# Reading a nanobody interface, mutation by mutation

The target is a winged helix-turn-helix transcriptional regulator from Streptomyces, or possibly one domain of it.

Target sequence: MSSELDRTRPVWRQVAAAIATRIADGEYPVGARVPSVVELSTEFGVATSTAQKALAHLKAEGLIRAEVGLGSFVAERPAERANEVEAQ

Starting nanobody, numbered sequentially rather than by an antibody scheme: EVQLVESGGGVVQPGGSLRLSCAASGFTSGISIWYWYRQAAGIERELIASITNKGNPNYVKSVKGRFTISRDNSENTMYLQMNSLRAEDTGLYYCAKTEIPPYDDDTGSFSLRDYWGQGTLVTVSS

Predicted starting complex, target first:
């Protein structure tokens, strides 16, 4: 299904939500590469700044992570938390 | 509000099996990914398995082929079948869940929600 963007609402959020859904549905498993800014710009018909903002938001939420020289990848979630050694 | 409750931990001999369960109390909204983590004393917690909303599993190398993650969406429950257990599998096992809000919600903010269980202890006596 092609993505229909609602241009009366923030487009970057719609792009971010689409990528998050693909991760949750298993299209991009943990550790898999997610599309680049250029690939997303082409796919969604949005400016590269919009695609960049969407990816930046997903990074800030911890759903993806950048690997220098390799691109962006699905991160493990939820964010790592040290549980108490004496837990329970 | 959502709480995750693990069960099924215990003491087992090497080569044995255990089945862990993680039940969500309360209703959740949106789509979700479920995870199993484990933590041995003095070692960093590690992700060992995850399962997507559509049921696609993923495993780390150390458990692949021995552990099977599954989920039952109608019961809001996730499972971990652990076979061929080894002493190094001893640890506290946590379930976790990330909820991803549906696209058509009215929020201007795209915020994920994380939930953690309190853990269930697995001891493999050598």
């Amino acid at each position: 299904m092609s993505s229909e963007l609602d241009r009366t609402r923030p487009v970057w959020r719609q792009v971010a939500a689409a990528i998050a859904t693909r991760i949750a549905d298993g299209e991009y498993p943990v550790g898999a590469r997610v599309p680049s800014v250029v690939e997303l710009s082409t796919e969604f018909g949005v400016a590269t700044s919009t695609a960049q903002k969407a990816l930046a938001h997903l990074k800030a939420e911890g759903l993806i992570r950048a690997e220098v020289g390799l691109g962006s990848f699905v991160a493990e979630r939820p964010a790592e938390r040290a549980n108490e050694v004496e837990a329970q | 509000e959502v709480q995750l409750v693990e069960s099924g931990g215990g003491v087992v001999q090497p080569g044995g099996s255990l089945r862990l369960s993680c039940a969500a109390s309360g209703f959740t909204s949106g789509i979700s990914i479920w995870y199993w983590y484990r933590q041995a004393a003095g070692i960093e917690r590690e992700l060992i398995a995850s399962i997507t909303n559509k049921g696609n599993p993923n495993y780390v190398k150390s458990v692949k082929g021995r552990f099977t993650i599954s989920r039952d969406n109608s019961e809001n429950t996730m499972y971990l079948q652990m076979n061929s257990l080894r002493a190094e599998d001893t640890g506290l096992y946590y379930c976790a869940k990330t909820e991803i809000p549906p696209y058509d919600d009215d929020t201007g903010s795209f915020s994920l929600r994380d939930y953690w269980g309190q853990g269930t202890l697995v001891t493999v006596s050598s």

All structures and binding effects here are computed predictions, and experiments might show something different.

## The target's helices and the CDR2 edge

What happens when the nanobody receives p.Ile31Leu in CDR1 and p.Leu112Val in CDR3? The starting design cannot be placed reliably on the target, so neither original residue has a known partner.

Result: A large predicted gain makes this design the reference, the running best on which new mutations are made. Leu31 rests against target Thr21 and Ala24, and Val112 against target Leu63 and Arg77. Both positions remain hydrophobic, which suggests a better fit of shape, though either mutation could be responsible.

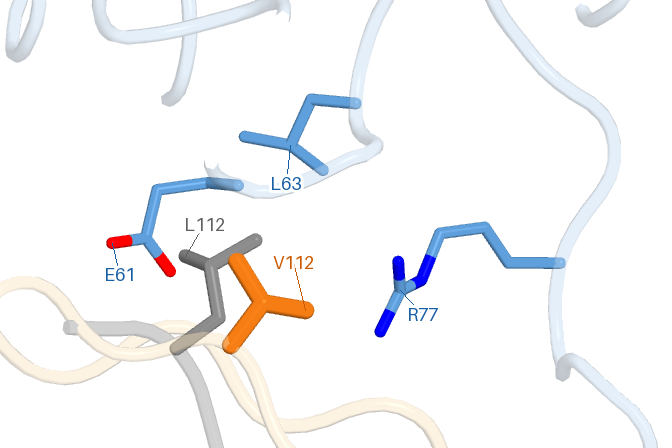
The p.Leu112Val site with target Glu61, Leu63 and Arg77, showing the old side chain in gray, the new one in orange and target residues in blue. Throughout, dashed lines are the polar contacts of just the one model drawn; the description keeps to bonds found in a majority of the models.

How does the binder respond to p.Thr52Phe in CDR2 with p.Asp105Val in CDR3? Thr52 lies against target Asp25 and Gly26, where a helix ends, while Asp105 only grazes target Arg13.

Result: Predicted affinity decreases. Phe52 adds contact with target Ala24, and Val105 meets target Arg9, so extra contact alone is no guarantee of improvement. These partly polar surroundings may be a poor match for hydrophobic replacements.

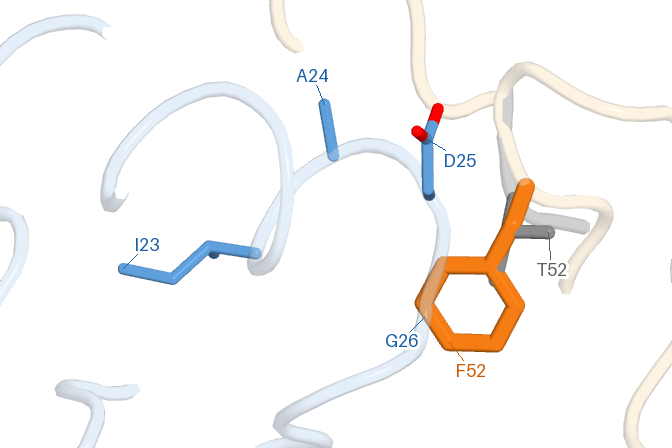
The p.Thr52Phe site beside target Ile23, Ala24, Asp25 and Gly26.

What about p.Asn53Arg in CDR2 with p.Ser111Thr in CDR3? Asn53 sits against target Ala24, shares a backbone hydrogen bond with it, and also hydrogen-bonds to target Asp25. Ser111 just brushes target Glu61.

Result: This design scores below the reference. Arg53 keeps the backbone bond and forms a salt bridge with target Asp25, but no longer fits closely against Ala24. Thr111 stays peripheral, and binder Ala96 reaches target Pro78. The charge pair may not make up for asparagine's compact fit.

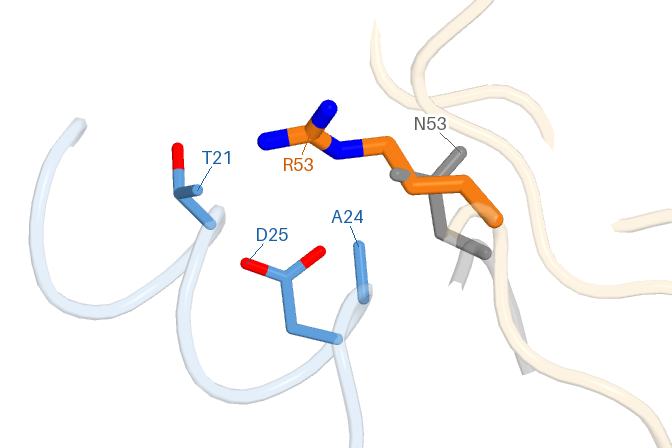
Target Thr21, Ala24 and Asp25 around p.Asn53Arg.

What follows from combining p.Tyr35Leu, p.Asn53Leu, p.Gly108Phe and p.Ser111Lys? Tyr35 in CDR1 leans on target Arg77 and Pro78 and hydrogen-bonds to the Arg77 backbone. Asn53 holds target Ala24 and Asp25. In CDR3, Gly108 has no lasting partner and Ser111 skims target Glu61.

Result: The predicted loss is large, and no reliable binding arrangement emerges. Leucine cannot make side-chain hydrogen bonds at either 35 or 53, a plausible cause that cannot be separated from the CDR3 mutations.

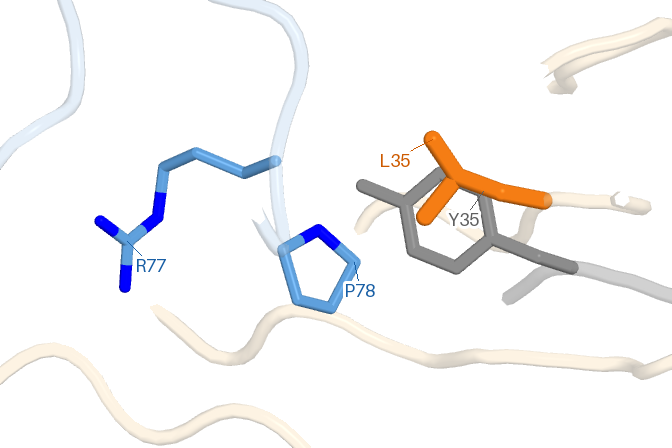
The p.Tyr35Leu site with target Arg77 and Pro78.

How does CDR2 take p.Thr52Gln with p.Lys54Tyr? Thr52 touches target Asp25 and Gly26, and Lys54 lies along that same aspartate, forming a salt bridge.

Result: The pair is predicted to weaken binding. Gln52 hydrogen-bonds to the backbone of target Ile23 and Tyr28, Tyr54 makes a backbone bond with target Asp25, and binder Tyr37, Leu47 and Ala96 gain contacts along target Glu76 to Pro78. The salt bridge is gone, however, and may matter more than these additions.

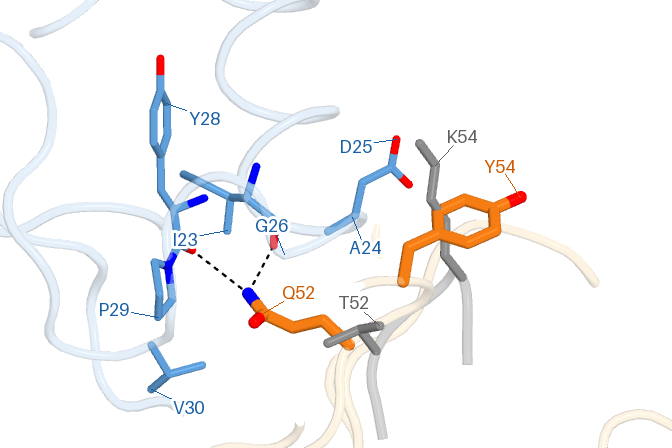
Mutations p.Thr52Gln and p.Lys54Tyr near target Ile23 to Gly26 and Tyr28 to Val30.

And if p.Lys54Tyr is paired with p.Ser111Asn instead? In the reference, Lys54 pairs with target Asp25, while Ser111 hardly reaches target Glu61.

Result: Predicted affinity decreases sharply. Tyr54 still touches target Asp25 without a salt bridge, and Asn111 remains marginal. Despite some new contacts elsewhere, binder Asn53 loses its hydrogen bond to that aspartate and its fit against target Ala24. Replacing the lysine may therefore unsettle its neighbour too.

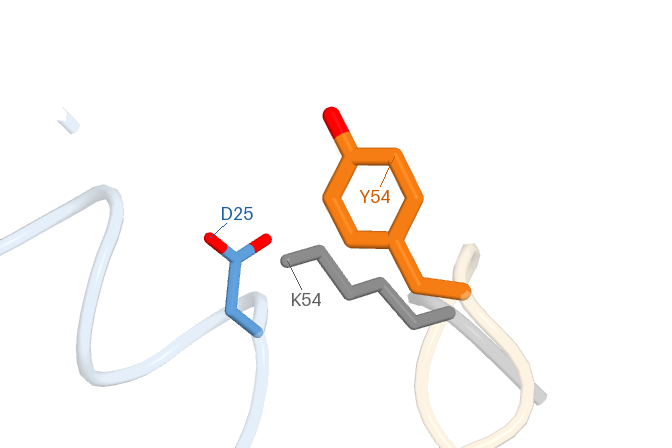
The p.Lys54Tyr site next to target Asp25.

## Around target Ala24, Leu63 and Arg77

What do p.Ile33Asp and p.Tyr35Val do in CDR1? Ile33 covers target Ala24, and Tyr35 offers its ring to target Arg77 and Pro78 along with a hydrogen bond.

Result: Together they are predicted to be strongly deleterious, leaving the nanobody without a dependable placement. Burying a charge against alanine is probably costly, and valine is likely too short to stand in for tyrosine.

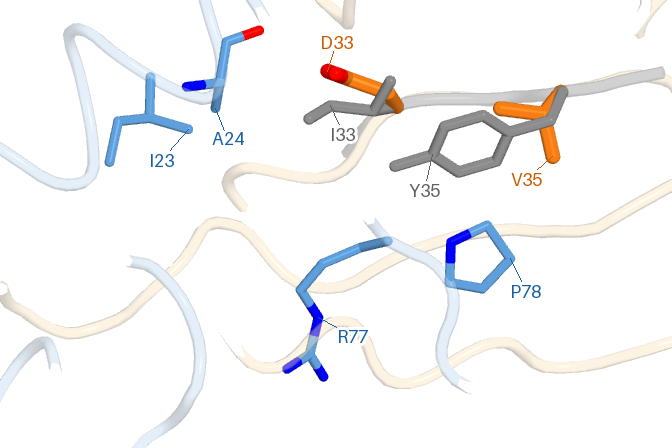
Mutations p.Ile33Asp and p.Tyr35Val laid onto the earlier design's pose, with target Ile23, Ala24, Arg77 and Pro78.

What of the conservative pair p.Tyr35Phe and p.Val112Ile? Tyr35 hydrogen-bonds to the backbone of target Arg77, while Val112 touches both that arginine and target Leu63.

Result: There is a predicted loss. Phe35 retains contact with target Arg77 and Pro78 but lacks the hydroxyl for the bond, and Ile112 keeps only target Leu63. Each mutation gives up an interaction with the arginine, so either could contribute.

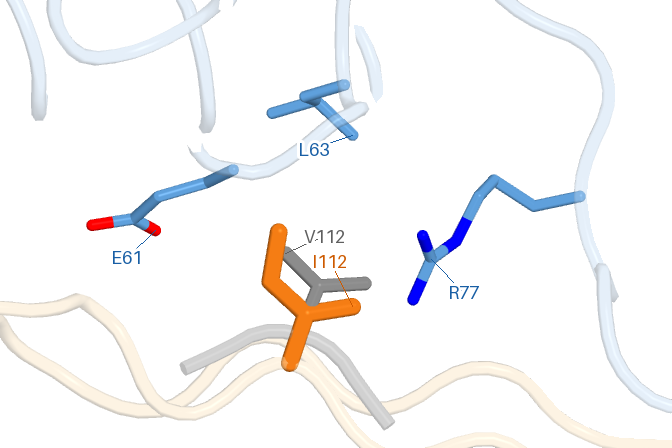
Target Glu61, Leu63 and Arg77 around p.Val112Ile.

How does a more positive CDR3 fare, with p.Ile100Arg and p.Asp106Ala? Ile100 rests on target Leu63, and Asp106 has no consistent contact at this stage.

Result: The design scores far below the reference, with no trustworthy docking. A likely reason is that a charged arginine suits the hydrophobic surface at target Leu63 poorly, although removing Asp106 could also matter.

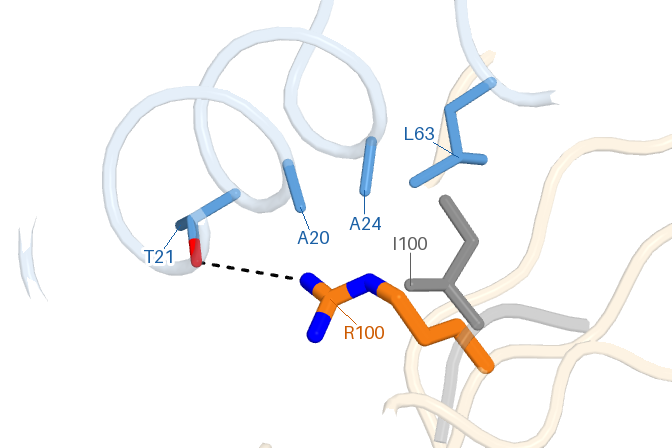
The p.Ile100Arg site with target Ala20, Thr21, Ala24 and Leu63.

## The CDR2 and CDR3 surfaces

What comes of p.Thr52Ser and p.Asn56Arg in CDR2, together with p.Ser109Tyr and p.Phe110Val in CDR3? Thr52 meets target Asp25 and Gly26, Asn56 grazes that aspartate, and Ser109 has no regular partner. Phe110 spreads across target Ala16, Ala17, His57, Leu58 and Glu61.

Result: Predicted affinity increases, and all four mutations pass into the new reference. Ser52 and Arg56 hydrogen-bond to the backbone of target Asp25 and Gly26, respectively. Tyr109 lies against target Trp12, Arg13 and His57. Val110 nestles among target Ala16, Ala17 and Ala20, its backbone bonding to target His57. Binder Tyr37 gains hydrogen bonds to target Glu76 and Arg77, and binder Leu47 touches that glutamate. The smaller valine may let CDR3 settle while tyrosine covers fresh surface, but no single mutation can claim the credit.

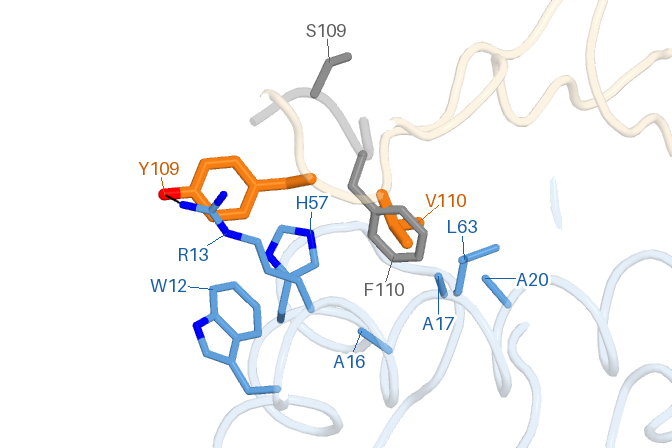
Mutations p.Phe110Val and p.Ser109Tyr with target Trp12, Arg13, Ala16, Ala17, Ala20 and His57.

What is the effect of p.Asn53Asp, p.Lys54Glu, p.Ile100Asp and p.Asp114Ile? Asn53 and Lys54 both engage target Asp25, and Ile100 now sits on target Ala20. Asp114 in CDR3 forms a salt bridge with target Arg77 and touches target Pro78.

Result: The set is predicted to weaken binding greatly, and no convincing complex forms. Repulsion from target Asp25, a charge on a hydrophobic patch and the removal of salt bridges are all plausible contributors.

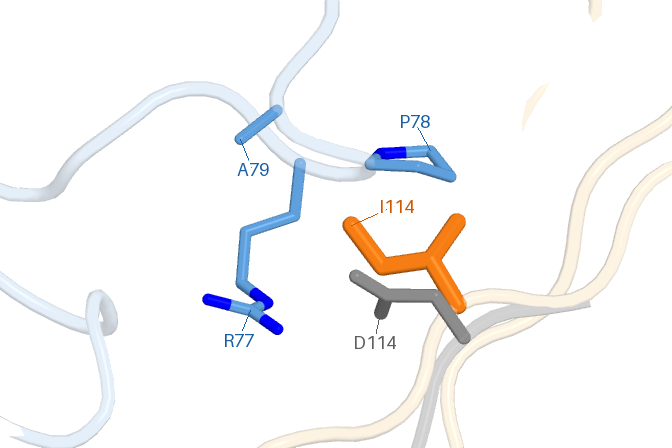
Mutation p.Asp114Ile laid onto the earlier design's pose, beside target Arg77, Pro78 and Ala79.

Where do p.Tyr109Gly and p.Val110Leu lead? Tyr109 covers target Trp12, Arg13 and His57, while Val110 occupies the target's alanine patch at 16, 17 and 20.

Result: They are predicted to be deleterious. Gly109 holds nothing steadily, and Leu110 touches only target His57, without the backbone bond. A salt bridge from binder Asp106 to target Arg9 also disappears, as does binder Leu47's contact with target Glu76. This supports the idea that a ring beside a compact side chain fits these helices.

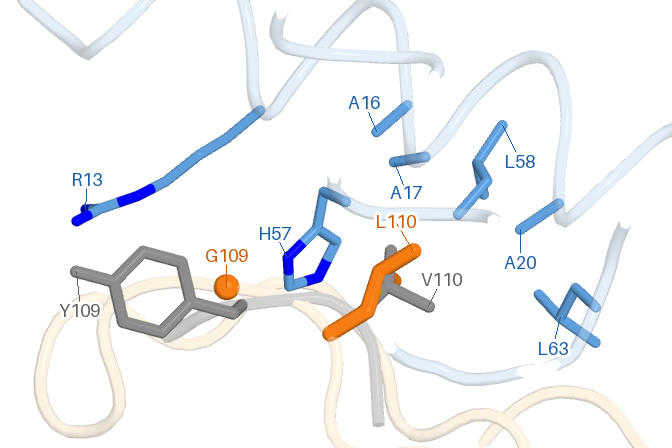
Mutations p.Val110Leu and p.Tyr109Gly with target Arg13, Ala16, Ala17, Ala20, His57 and Leu58.

How do p.Asn58Tyr in CDR2 and p.Asp114Met in CDR3 compare with the reference? Asn58 scarcely meets target Pro29, and Asp114 pairs with the charge of target Arg77.

Result: The design scores below it. The nanobody shifts, with Tyr58 against target Val30 and Met114 against target Pro78 and Glu80. Target Arg77 loses the salt bridge, its packing against binder Tyr35 and its bond from binder Tyr37, suggesting that Asp114 helps align this region.

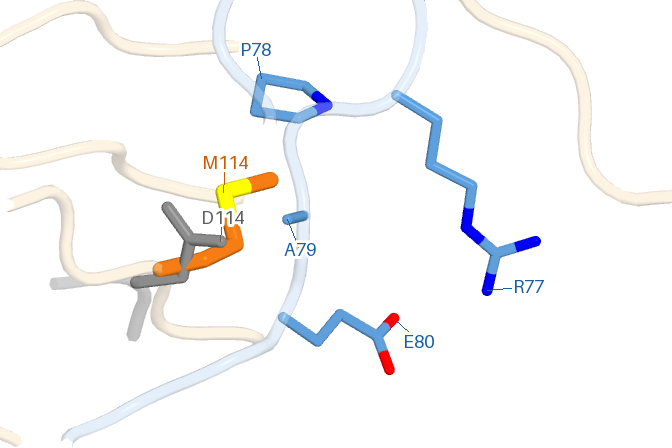
The p.Asp114Met site with target Arg77, Pro78, Ala79 and Glu80.

What happens when p.Lys54Tyr accompanies p.Ile100Val? Lys54 bridges to target Asp25, and Ile100 contacts target Ala20.

Result: A large predicted loss follows. The shorter Val100 only skims target Ala20 and Ala24. Tyr54 stays against target Asp25, which again loses both the salt bridge and the hydrogen bond from binder Asn53. Binder Asp106 also parts from target Arg9. All three designs carrying Tyr54 score below their reference, which implicates that mutation, although it is never tested alone.

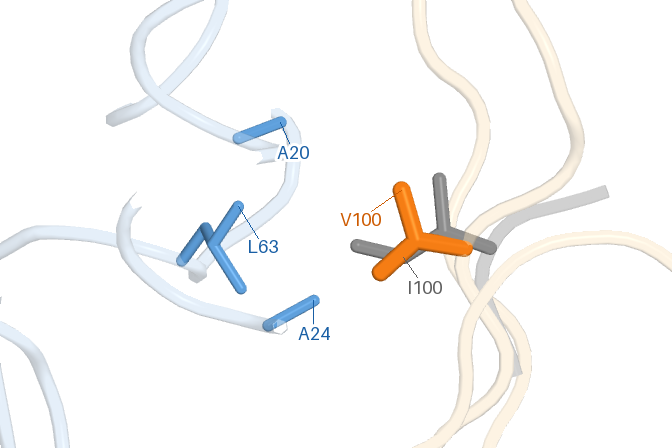
Target Ala20, Ala24 and Leu63 around p.Ile100Val.

What about p.Ile100Phe with p.Thr107Gly, both in CDR3? Ile100 lies on target Ala20, and Thr107 makes no persistent contact.

Result: The pair is predicted to strengthen binding, and this design becomes the reference. Phe100 spans target Ala20, Ala24 and Leu63, while Gly107 brushes target Arg13. Binder Val110 gains target Leu58, though binder Asn53 loosens against target Ala24 and binder Val112 loses a backbone bond to target Glu61. The ring probably fills the hydrophobic patch more fully, and glycine may help the loop turn.

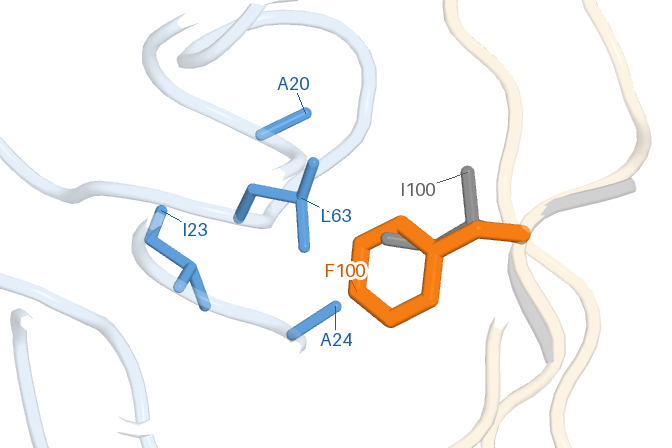
The p.Ile100Phe site with target Ala20, Ile23, Ala24 and Leu63.

## The rim and its neighbours

How does the interface respond to p.Ser32Asn, p.Ser52Gly, p.Arg56Lys and p.Thr98Gly? Ser52 and Arg56 bond to the target backbone at Asp25 and Gly26. Ser32 in CDR1 lightly touches target Ala24, as Thr98 in CDR3 does target Arg77 and Pro78.

Result: Predicted affinity decreases steeply, and the nanobody's position becomes uncertain. The CDR2 hydrogen bonds may be disrupted, and two new glycines could make the loops too flexible.

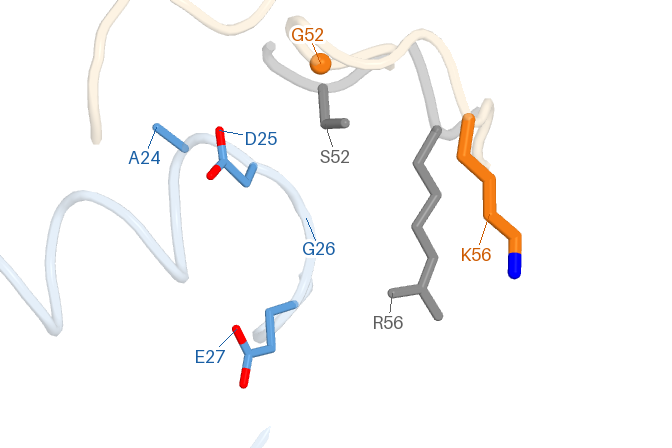
Mutations p.Arg56Lys and p.Ser52Gly laid onto the earlier design's pose, with target Ala24 to Glu27.

What do p.Ser32Thr and p.Tyr115Phe bring? Both sites are peripheral, with Ser32 grazing target Ala24 and Tyr115, in CDR3, grazing target Pro78.

Result: The combination is predicted to be deleterious. Both new residues keep the same faint contacts, while binder Val112 regains its bond to target Glu61 and binder Tyr109 no longer lies against target Arg13. The contacts offer no clear explanation.

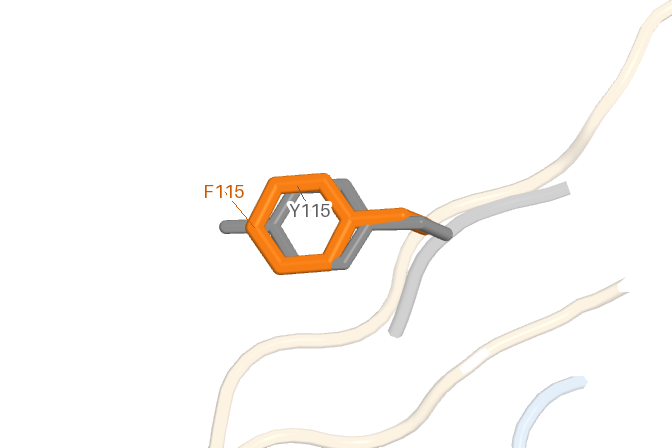
The p.Tyr115Phe site, with no target residue close enough to be drawn.

What follows from p.Asn53Ser, p.Phe100Tyr, p.Gly108Arg and p.Tyr115Gly? Asn53 bonds to target Ala24 and Asp25, and Phe100 covers target Ala20, Ala24 and Leu63. Gly108 and Tyr115 just reach target Arg13 and Pro78, respectively.

Result: This design scores far below the reference. Ser53 preserves the hydrogen bonds, Tyr100 trades target Ala20 for Ile23, Arg108 stays marginal and Gly115 loses touch. Binder Tyr37 gives up its bond to target Glu76 and its fit against Pro78, and binder Tyr109 slips off target Arg13. Indirect effects may thus contribute, though their source is unresolved.

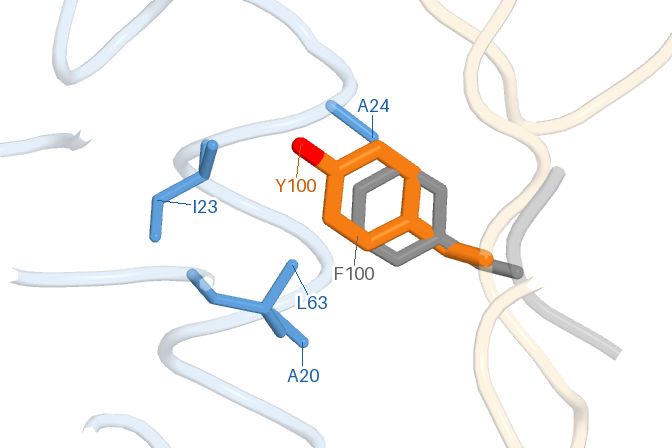
Target Ala20, Ile23, Ala24 and Leu63 around p.Phe100Tyr.

## The whole interface

The best design carries p.Ile31Leu, p.Thr52Ser, p.Asn56Arg, p.Ile100Phe, p.Thr107Gly, p.Ser109Tyr, p.Phe110Val and p.Leu112Val. It shows a large predicted gain over the start, and its interface is modelled with moderate confidence.

Final sequence: EVQLVESGGGVVQPGGSLRLSCAASGFTSGLSIWYWYRQAAGIERELIASISNKGRPNYVKSVKGRFTISRDNSENTMYLQMNSLRAEDTGLYYCAKTEFPPYDDDGGYVSVRDYWGQGTLVTVSS

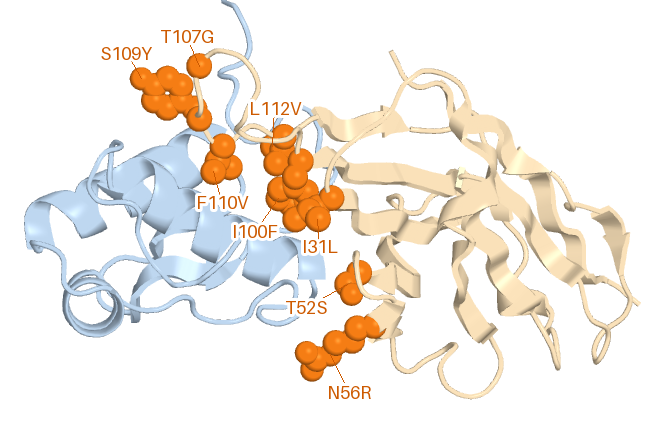
The final complex, with the target pale blue, the binder pale orange and side chains that differ from the start as orange spheres.

What, then, does this target want? Since mutations always come in groups, preferences at single positions remain inferences. On the target's helices and nearby Leu63, the predictions favor hydrophobic cover from the binder: aliphatic Leu31 and Ile33, aromatic Phe100 and Tyr109, and compact valines at 110 and 112.

Around target Asp25 and Gly26, they favor a polar CDR2, with small Ser52, hydrogen-bonding Asn53 and Arg56, and positive Lys54. Along target Glu76 to Pro78, they favor binder Tyr35 and Tyr37, with negative Asp114 facing the target's arginine.

The predictions disfavor designs that put charge at binder position 33 or 100, bulk at 52 or an aliphatic residue at 35, and those that give up the salt bridge at 54 or 114, even when new contacts appear in exchange.